# Reading a nanobody interface on inosine triphosphate pyrophosphatase

The starting design was a 123-residue nanobody modelled against a helix, a strand and the neighbouring loops of inosine triphosphate pyrophosphatase from Encephalitozoon cuniculi. Every structure and binding effect described here was computed, not measured.

Target sequence: MGRIYFATTNLKKLKEIRSLFEADIVHMNIPMVEIQASLERIVDHKLNQVVPCIGEGDAVIVDDTAVAFEGLYGFPGVYIKDFLRIGSRKISEIVGKIGNSNATAFCCLGIAHYRDGRVVKKVFFGELEGSIVESKEDGLEGFDYIFLPSGSSMCLGDMPVDEKNRISHRRIASKKLADYMASVGIIKAHGS

Starting nanobody: EVQLLESGGGEVQPGGSLRLSCAASGFTVSDYAMSWYRQAPGKQREWVSTILPDGETYYAESVKGRFTISRDNAKNTLYLQMSSLRAEDTAVYYCAKDDPSSGVVDGIVKRYWGQGTLVTVKP

Modelled complex:
């Protein structure tokens, strides 16, 4: 079997991805340009940038996320990183004044792999419903610290990694990707 | 038609240097991601280096700091400058052009290959 790469410059994301798959995930530390498009098209564009860096028998995974605030009619969407620059406290204040804290987090995982002399691309989605709440502590950065999943008692960022990885939008997408990889022989099928 | 022709391979002592060339025809080298790959005997072909249309370059960890990818747009030619060569660098080296499907989910990327040029680093 060839190598499975995860292309990212974000080491926290790499740690999360490695914990979601039993296969060895090799870090591909390549910065990728993100275009202004739908989440699916952003992920496809990221794949196109790293496809040249894989050969026969190899695969490369990329990801991106989006968050839709119901009270903002789906904003910020794919611009969640930019929106977070105003600060999690301000985001919580905005949500509070609107009176609708409902939000959905999305993850899109993309894979490119070599098959029959060609490189094949696929994408997989996961989504997680929840609420926007005030972060537990001042100075915590990132979406995870203000997103309370439905049915949970703590924000994603406050969870142990094991617990987060059982329910997250990335976990949901990763299961679909793992099933696909097993179906095409990139990894061994579970329970075989 | 797309054609890629590698040259510059040969025998070299450990620590030596070689420069590989890939003459391209049927397309403009600077418009596409261009890569070098290598295949050692009994192994799968592996990625070595890529240069993107905007000029950004990437390297496999095993060659970083020793190999340099470049291109000459006037000659429509891709290069790989190899230095500090080691026995494990012995392989057939291939030039590659990728032709990705734009904006298509569940797409296919067509990859074109040259014939390869043999590099042998003596033990």
């Amino acid at each position: 079997m060839g190598r499975i790469y995860f292309a990212t410059t974000n080491l926290k994301k790499l740690k999360e991805i490695r914990s979601l798959f039993e296969a060895d995930i090799v870090h591909m530390n390549i910065p990728m340009v993100e275009i202004q498009a739908s989440l699916e098209r952003i992920v496809d564009h990221k794949l196109n940038q790293v496809v040249p860096c894989i050969g026969e028998g190899d695969a490369v995974i990329v990801d991106d996320t989006a968050v839709a605030f119901e009270g903002l009619y789906g904003f910020p969407g794919v611009y969640i990183k930019d929106f977070l620059r105003i600060g999690s406290r301000k985001i919580s204040e905005i949500v509070g004044k609107i009176g609708n804290s409902n939000a959905t987090a999305f993850c899109c995982l993309g894979i490119a792999h070599y098959r029959d002399g060609r490189v094949v691309k696929k994408v997989f989605f996961g989504e997680l419903e929840g609420s926007i709440v005030e972060s537990k502590e001042d100075g915590l950065e990132g979406f995870d610290y203000i997103f309370l999943p439905s049915g949970s008692s703590m924000c994603l960022g406050d969870m142990p990694v094991d617990e987060k990885n059982r329910i997250s939008h990335r976990r949901i997408a990763s299961k679909k990707l793992a099933d696909y990889m097993a179906s095409v022989g990139i990894i061994k099928a579970h329970g075989s | 038609e797309v054609q890629l022709l590698e040259s510059g391979g040969g025998e070299v002592q450990p620590g030596g240097s070689l420069r590989l060339s890939c003459a391209a025809s049927g397309f403009t080298v600077s418009d596409y991601a261009m890569s070098w790959y290598r295949q050692a005997p009994g192994k799968q072909r592996e990625w070595v280096s890529t240069i993107l249309p905007d000029g950004e370059t990437y390297y496999a960890e095993s060659v970083k700091g020793r190999f340099t990818i470049s291109r000459d747009n006037a000659k429509n030619t891709l290069y790989l400058q190899m230095s500090s060569l080691r026995a494990e660098d012995t392989a057939v080296y291939y030039c590659a052009k990728d032709d990705p499907s734009s904006g298509v989910v569940d797409g296919i990327v067509k990859r074109y290959w040259g014939q390869g040029t043999l590099v042998t680093v003596k033990p």

Numbering runs sequentially along each chain, with no antibody scheme, and residues are the nanobody's unless assigned to the target.

Ala33, Ser35, Tyr37, Thr50 and Asp98 surrounded the target's Pro52, near the end of the helix, while Tyr58 rested against target Ile30. The third binding loop, CDR3, followed the strand, where Gly107 and Val109 made backbone hydrogen bonds with target Lys121 and Val119.

## Around the target's Pro52

Relative to the starting design, Ala33→Gly, Tyr58→Phe and Ser101→Asp greatly weakened the predicted association. The variant could not be placed reliably, so no new contacts explain the result. Glycine removed the methyl group that had touched target Pro52, and aspartate added negative charge near target Asp44, but neither was tested alone.

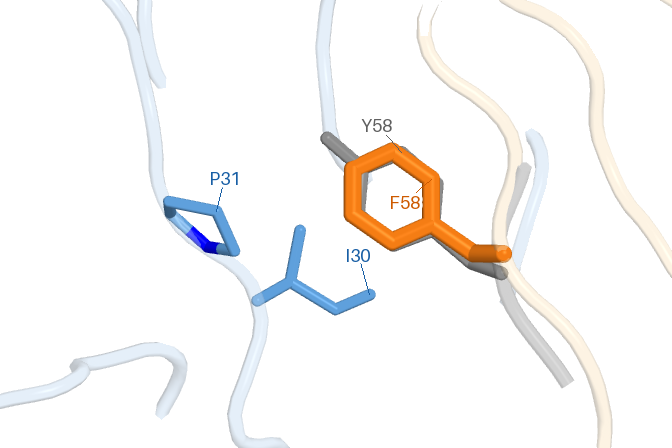
Tyr58→Phe beside target Ile30 and Pro31, with the old side chain gray, the new one orange and target residues blue. Here and below, any dashes link polar atoms that lie close in one sampled model; the text counts only contacts that most of the models share.

Ala33→Pro with Glu56→Ile was evaluated next, and the prediction was strongly favorable. Pro33 kept the contact with target Pro52, and Ile56 grazed target Val33, whereas glutamate had lacked a steady partner. Leu52 gained contact with target Gln49, although Ser35 and Thr50 lost their hydrogen bonds to target Pro52. A better nonpolar fit may have outweighed those losses. This variant became the running best.

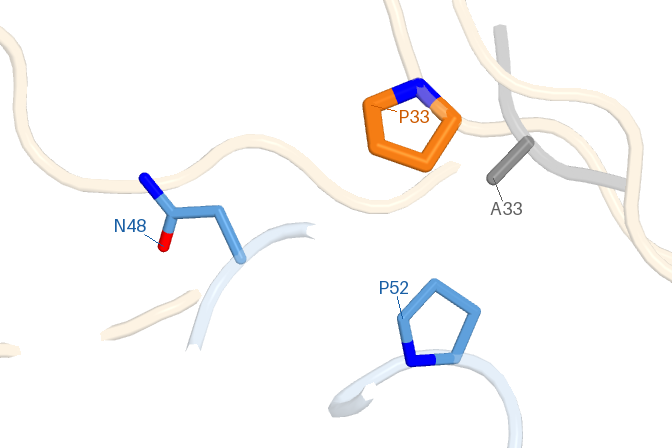
Ala33→Pro beside target Asn48 and Pro52.

Swapped into the running best, Pro33→Met and Val109→Trp left predicted binding about the same. Methionine reached target Asn48 and Val51 as well as Pro52, while tryptophan kept valine's partners, target Val51, Val119 and Lys121. Contacts elsewhere were both gained and lost. The larger side chains apparently fitted without a net benefit, and neither was kept.

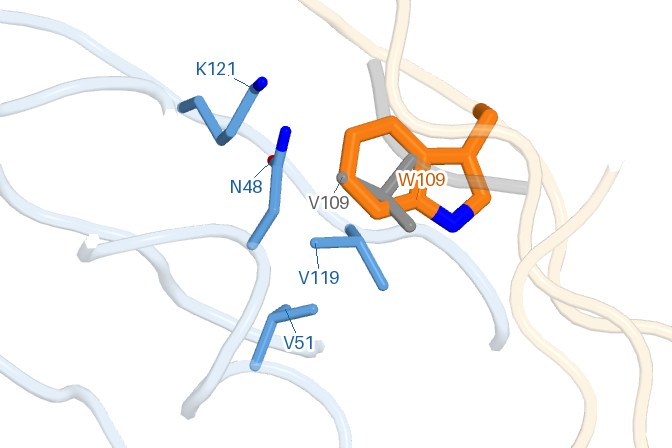
Val109→Trp among target Asn48, Val51, Val119 and Lys121.

## CDR3 between helix and strand

Compared with the running best, Pro100→Val, Val105→Asn and Gly107→Asp strengthened the modelled association. Asp107 retained the backbone bond to target Lys121 and added packing and a salt bridge with it, a plausible source of the gain. Asn105 traded valine's packing for a hydrogen bond to the backbone of target Val123, and Val100 lost proline's contact with target Asn48. All three were carried forward, their separate contributions unknown.

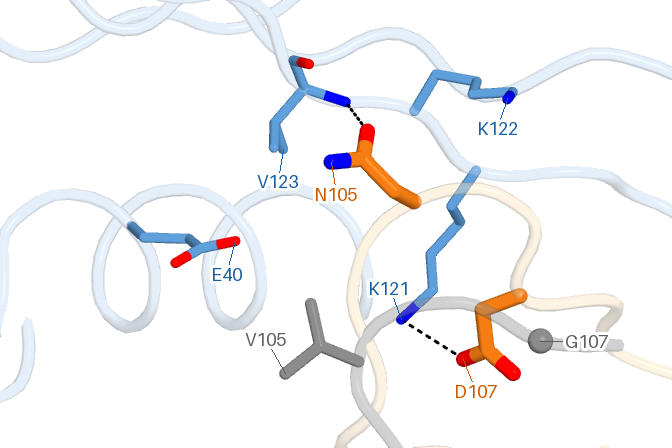
Val105→Asn and Gly107→Asp near target Glu40, Lys121, Lys122 and Val123, with the old binder laid onto the new pose.

For Asp98→Pro with Ser101→Tyr, the computed verdict was strongly unfavorable. Asp98 had lightly touched target Val51 and Pro52, and the backbone of Ser101 had bonded to target Asn48. No dependable pose emerged. Proline may have restricted the loop's shape, but that is conjecture.

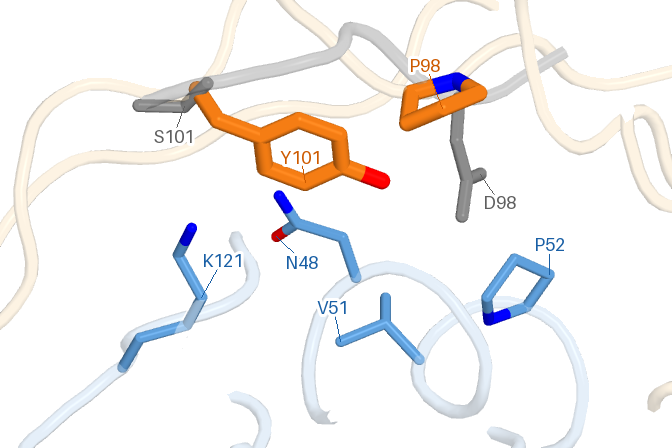
Ser101→Tyr and Asp98→Pro with target Asn48, Val51, Pro52 and Lys121.

Introducing Ser35→Gly, Leu52→Val and Ser101→Ile severely impaired predicted binding. In the running best, Ser35 bonded to the backbone of target Pro52 and Leu52 leaned on target Gln49. Removing the hydroxyl and shortening the leucine could have cost both contacts, though the new placement was too uncertain to tell.

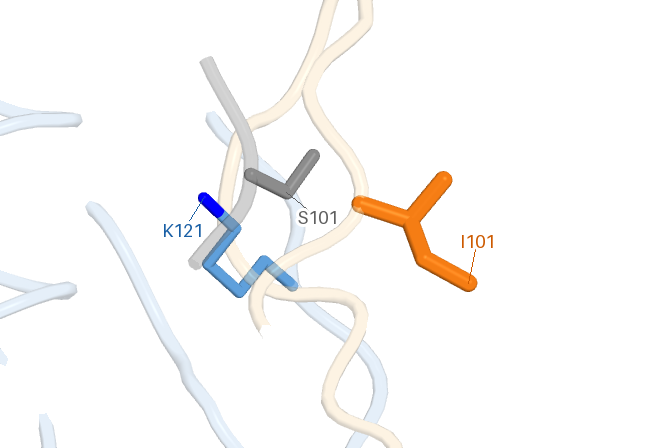
Ser101→Ile near target Lys121, with the variant laid onto the earlier design's pose.

## The Tyr58 patch and the CDR3 tip

Against the running best, Tyr58→Gln and Gly103→Arg sharply weakened the computed association. Tyrosine had spanned target Ile30, Gln49 and Cys53 while bonding to the backbone of target Pro31. Glutamine held only target Ile30 and a bond to the backbone of target Gln49. Arg103 lost glycine's backbone bond to target Lys121, and Asp107 lost its own, so two regions suffered at once.

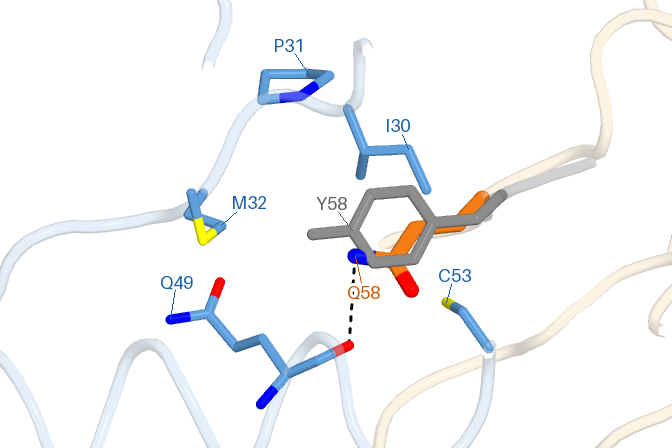
Tyr58→Gln among target Ile30, Pro31, Met32, Gln49 and Cys53.

When Ser35→Thr, Ser101→Tyr and Asn105→Pro were assessed, the prediction was far poorer. Pro105 settled against target Glu40 and Val123, but the three positions gave up their hydrogen bonds to target Pro52, Asn48 and Val123. The pose also shifted, and Tyr37 and Tyr58 each lost some packing.

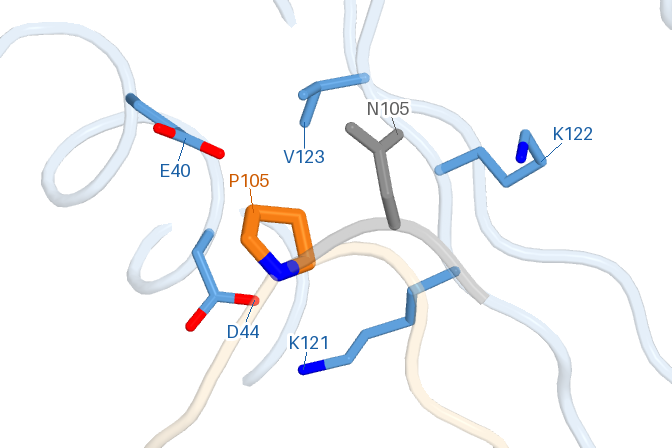
Asn105→Pro with target Glu40, Asp44 and Lys121 through Val123.

Placed in the running best, Tyr58→Lys, Ser102→Pro and Asp107→Gly impaired modelled binding. Lysine preserved most of tyrosine's contacts but missed target Cys53, and Pro102 had no steady partner. Gly107 lost both the salt bridge and the backbone bond to target Lys121, which suggests a looser hold on the strand.

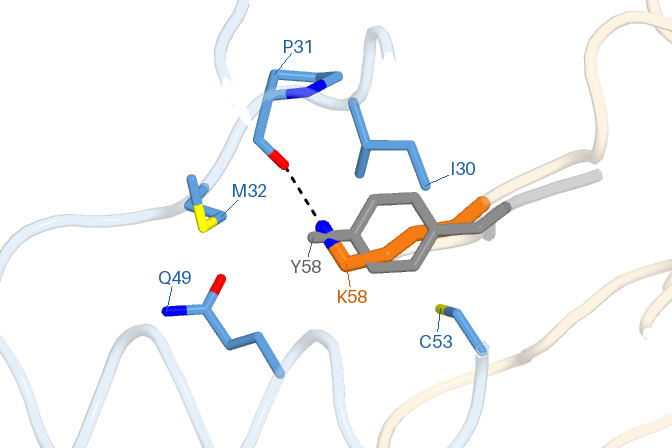
Tyr58→Lys among target Ile30, Pro31, Met32, Gln49 and Cys53.

## The strand edge and its acidic neighbours

Relative to the running best, Asp98→Ser, Asn105→Pro and Ile108→Arg made the predicted association much weaker. Ile108 had lain against target Arg118, so arginine there might have been repelled, and proline could not donate a hydrogen bond to target Val123. Without a trustworthy pose, both ideas remain inferences.

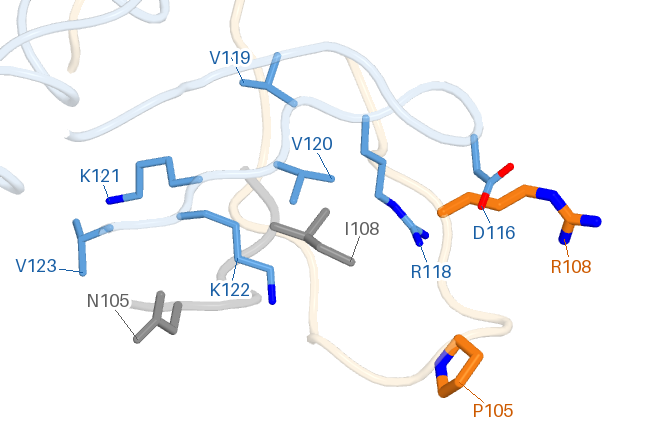
Asn105→Pro and Ile108→Arg along target Arg118 through Val123, with the variant laid onto the earlier design's pose.

Ile56→Val, Val104→Asn and Asp106→Phe were evaluated together, and the computed result was strongly unfavorable. Val104 had rested on target Glu40 and Asp44, while Asp106 had formed a salt bridge with target Lys122 that phenylalanine cannot make. The variant had no reliable placement, leaving the cause unresolved.

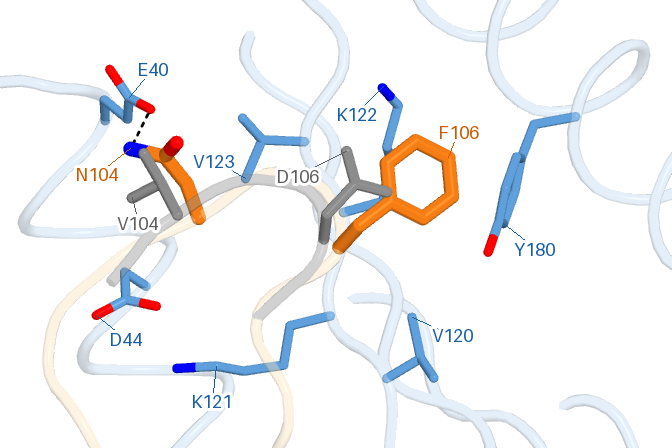
Asp106→Phe and Val104→Asn near target Glu40, Asp44, Lys121 and Lys122.

Swapping in Ser102→Asp and Asn105→Asp greatly reduced expected binding. Asp102 sat close to the like charge of target Asp44, and Asp105 lost the hydrogen bond to target Val123. Asp107 also lost its backbone bond and packing with target Lys121. Repulsion from the acidic helix may have unsettled the loop.

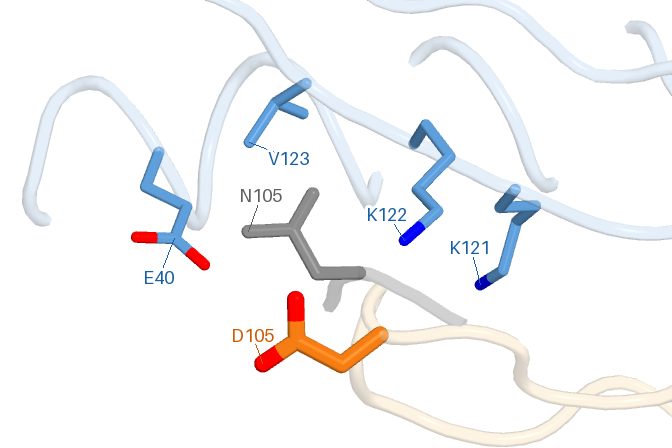
Asn105→Asp with target Glu40 and Lys121 through Val123.

Compared with the running best, Ser101→Arg and Asn105→Val strengthened the predicted association. The restored valine nestled against target Glu40, Asp44 and Val123, presumably using the nonpolar parts of those side chains. Arg101 only brushed target Asn48, so its contacts suggest no direct benefit. Nearby, Asp98 and Val100 gained packing on the helix, while Val104 exchanged its helix contacts for a backbone bond to target Lys121. Both substitutions were kept.

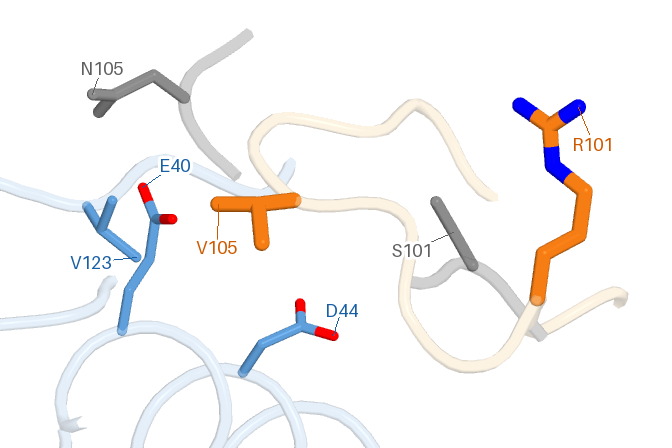
Asn105→Val and Ser101→Arg with target Glu40, Asp44 and Val123, the old binder laid onto the new pose.

## The helix end and position 107

For Asp107→Ser with Arg111→Lys, the prediction was strongly unfavorable. Serine kept the backbone bond to target Lys121. Lysine still touched target Tyr114 but lost arginine's hydrogen bonds to the backbones of target Val51, Ile54 and Gly117, and Trp113 lost its bond to target Tyr114. Arginine's branched head probably offered a bonding geometry that charge alone could not replace, although the serine may also have mattered.

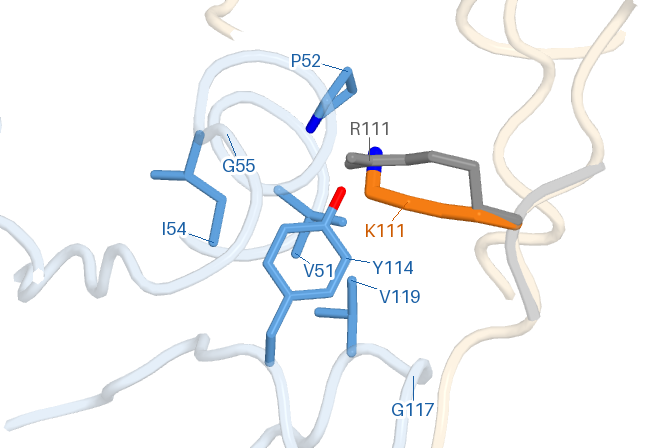
Arg111→Lys among target Val51, Ile54, Tyr114, Gly117 and Val119.

Introduced into the running best, Pro33→Leu, Thr50→Ser and Asp107→Gly severely impaired computed binding. Pro33 and Thr50 had both pressed against target Pro52, and Asp107 had paired with the strand. No credible pose remained to show what went wrong. Since methionine had been tolerated at position 33, added bulk there seems an incomplete explanation.

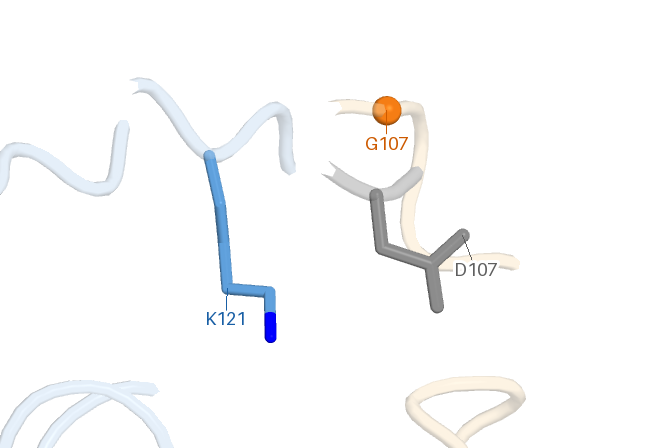
Asp107→Gly beside target Lys121.

## What the target wants from a binder

The best design overall came from the Ser101→Arg and Asn105→Val variant. It had a confidently modelled interface and was predicted to bind far better than the start, from which it differed by Ala33→Pro, Glu56→Ile, Pro100→Val, Ser101→Arg and Gly107→Asp.

Final nanobody: EVQLLESGGGEVQPGGSLRLSCAASGFTVSDYPMSWYRQAPGKQREWVSTILPDGITYYAESVKGRFTISRDNAKNTLYLQMSSLRAEDTAVYYCAKDDVRSGVVDDIVKRYWGQGTLVTVKP

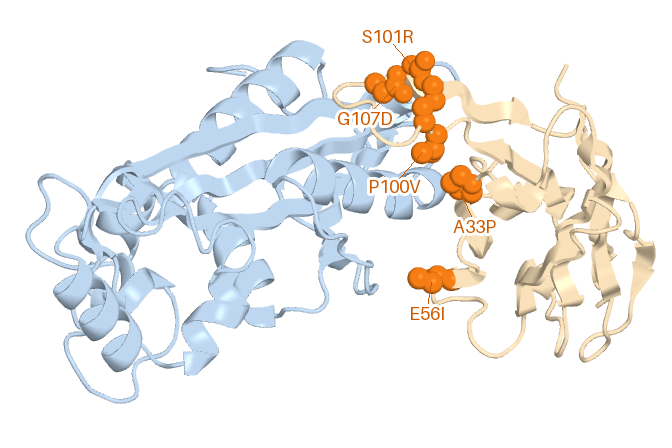
The final complex, with the target pale blue, the binder pale orange and side chains that differ from the start as orange spheres.

At the helix end, the predictions favor close packing around target Pro52 and Cys53, supplied by Pro33, Trp47, Thr50 and Asp98. They favor tyrosine and arginine at 37 and 111 to bond with the exposed target backbone, a broad tyrosine ring at 58, and nonpolar side chains at 52 and 56.

Along the strand, they favor a CDR3 that pairs its backbone with target Val119 and Lys121, with aspartates at 106 and 107 near the target's lysines and hydrophobic residues at 105, 108 and 109. Position 101 resists a simple size rule, since arginine appeared in an improved variant while aspartate, isoleucine and tyrosine appeared in poor ones.

The predictions argue against acidic residues at 102 and 105, proline at 98 or 105, a return to glycine at 107, and lysine at 111. Because every variant combined substitutions, each of these preferences is an inference.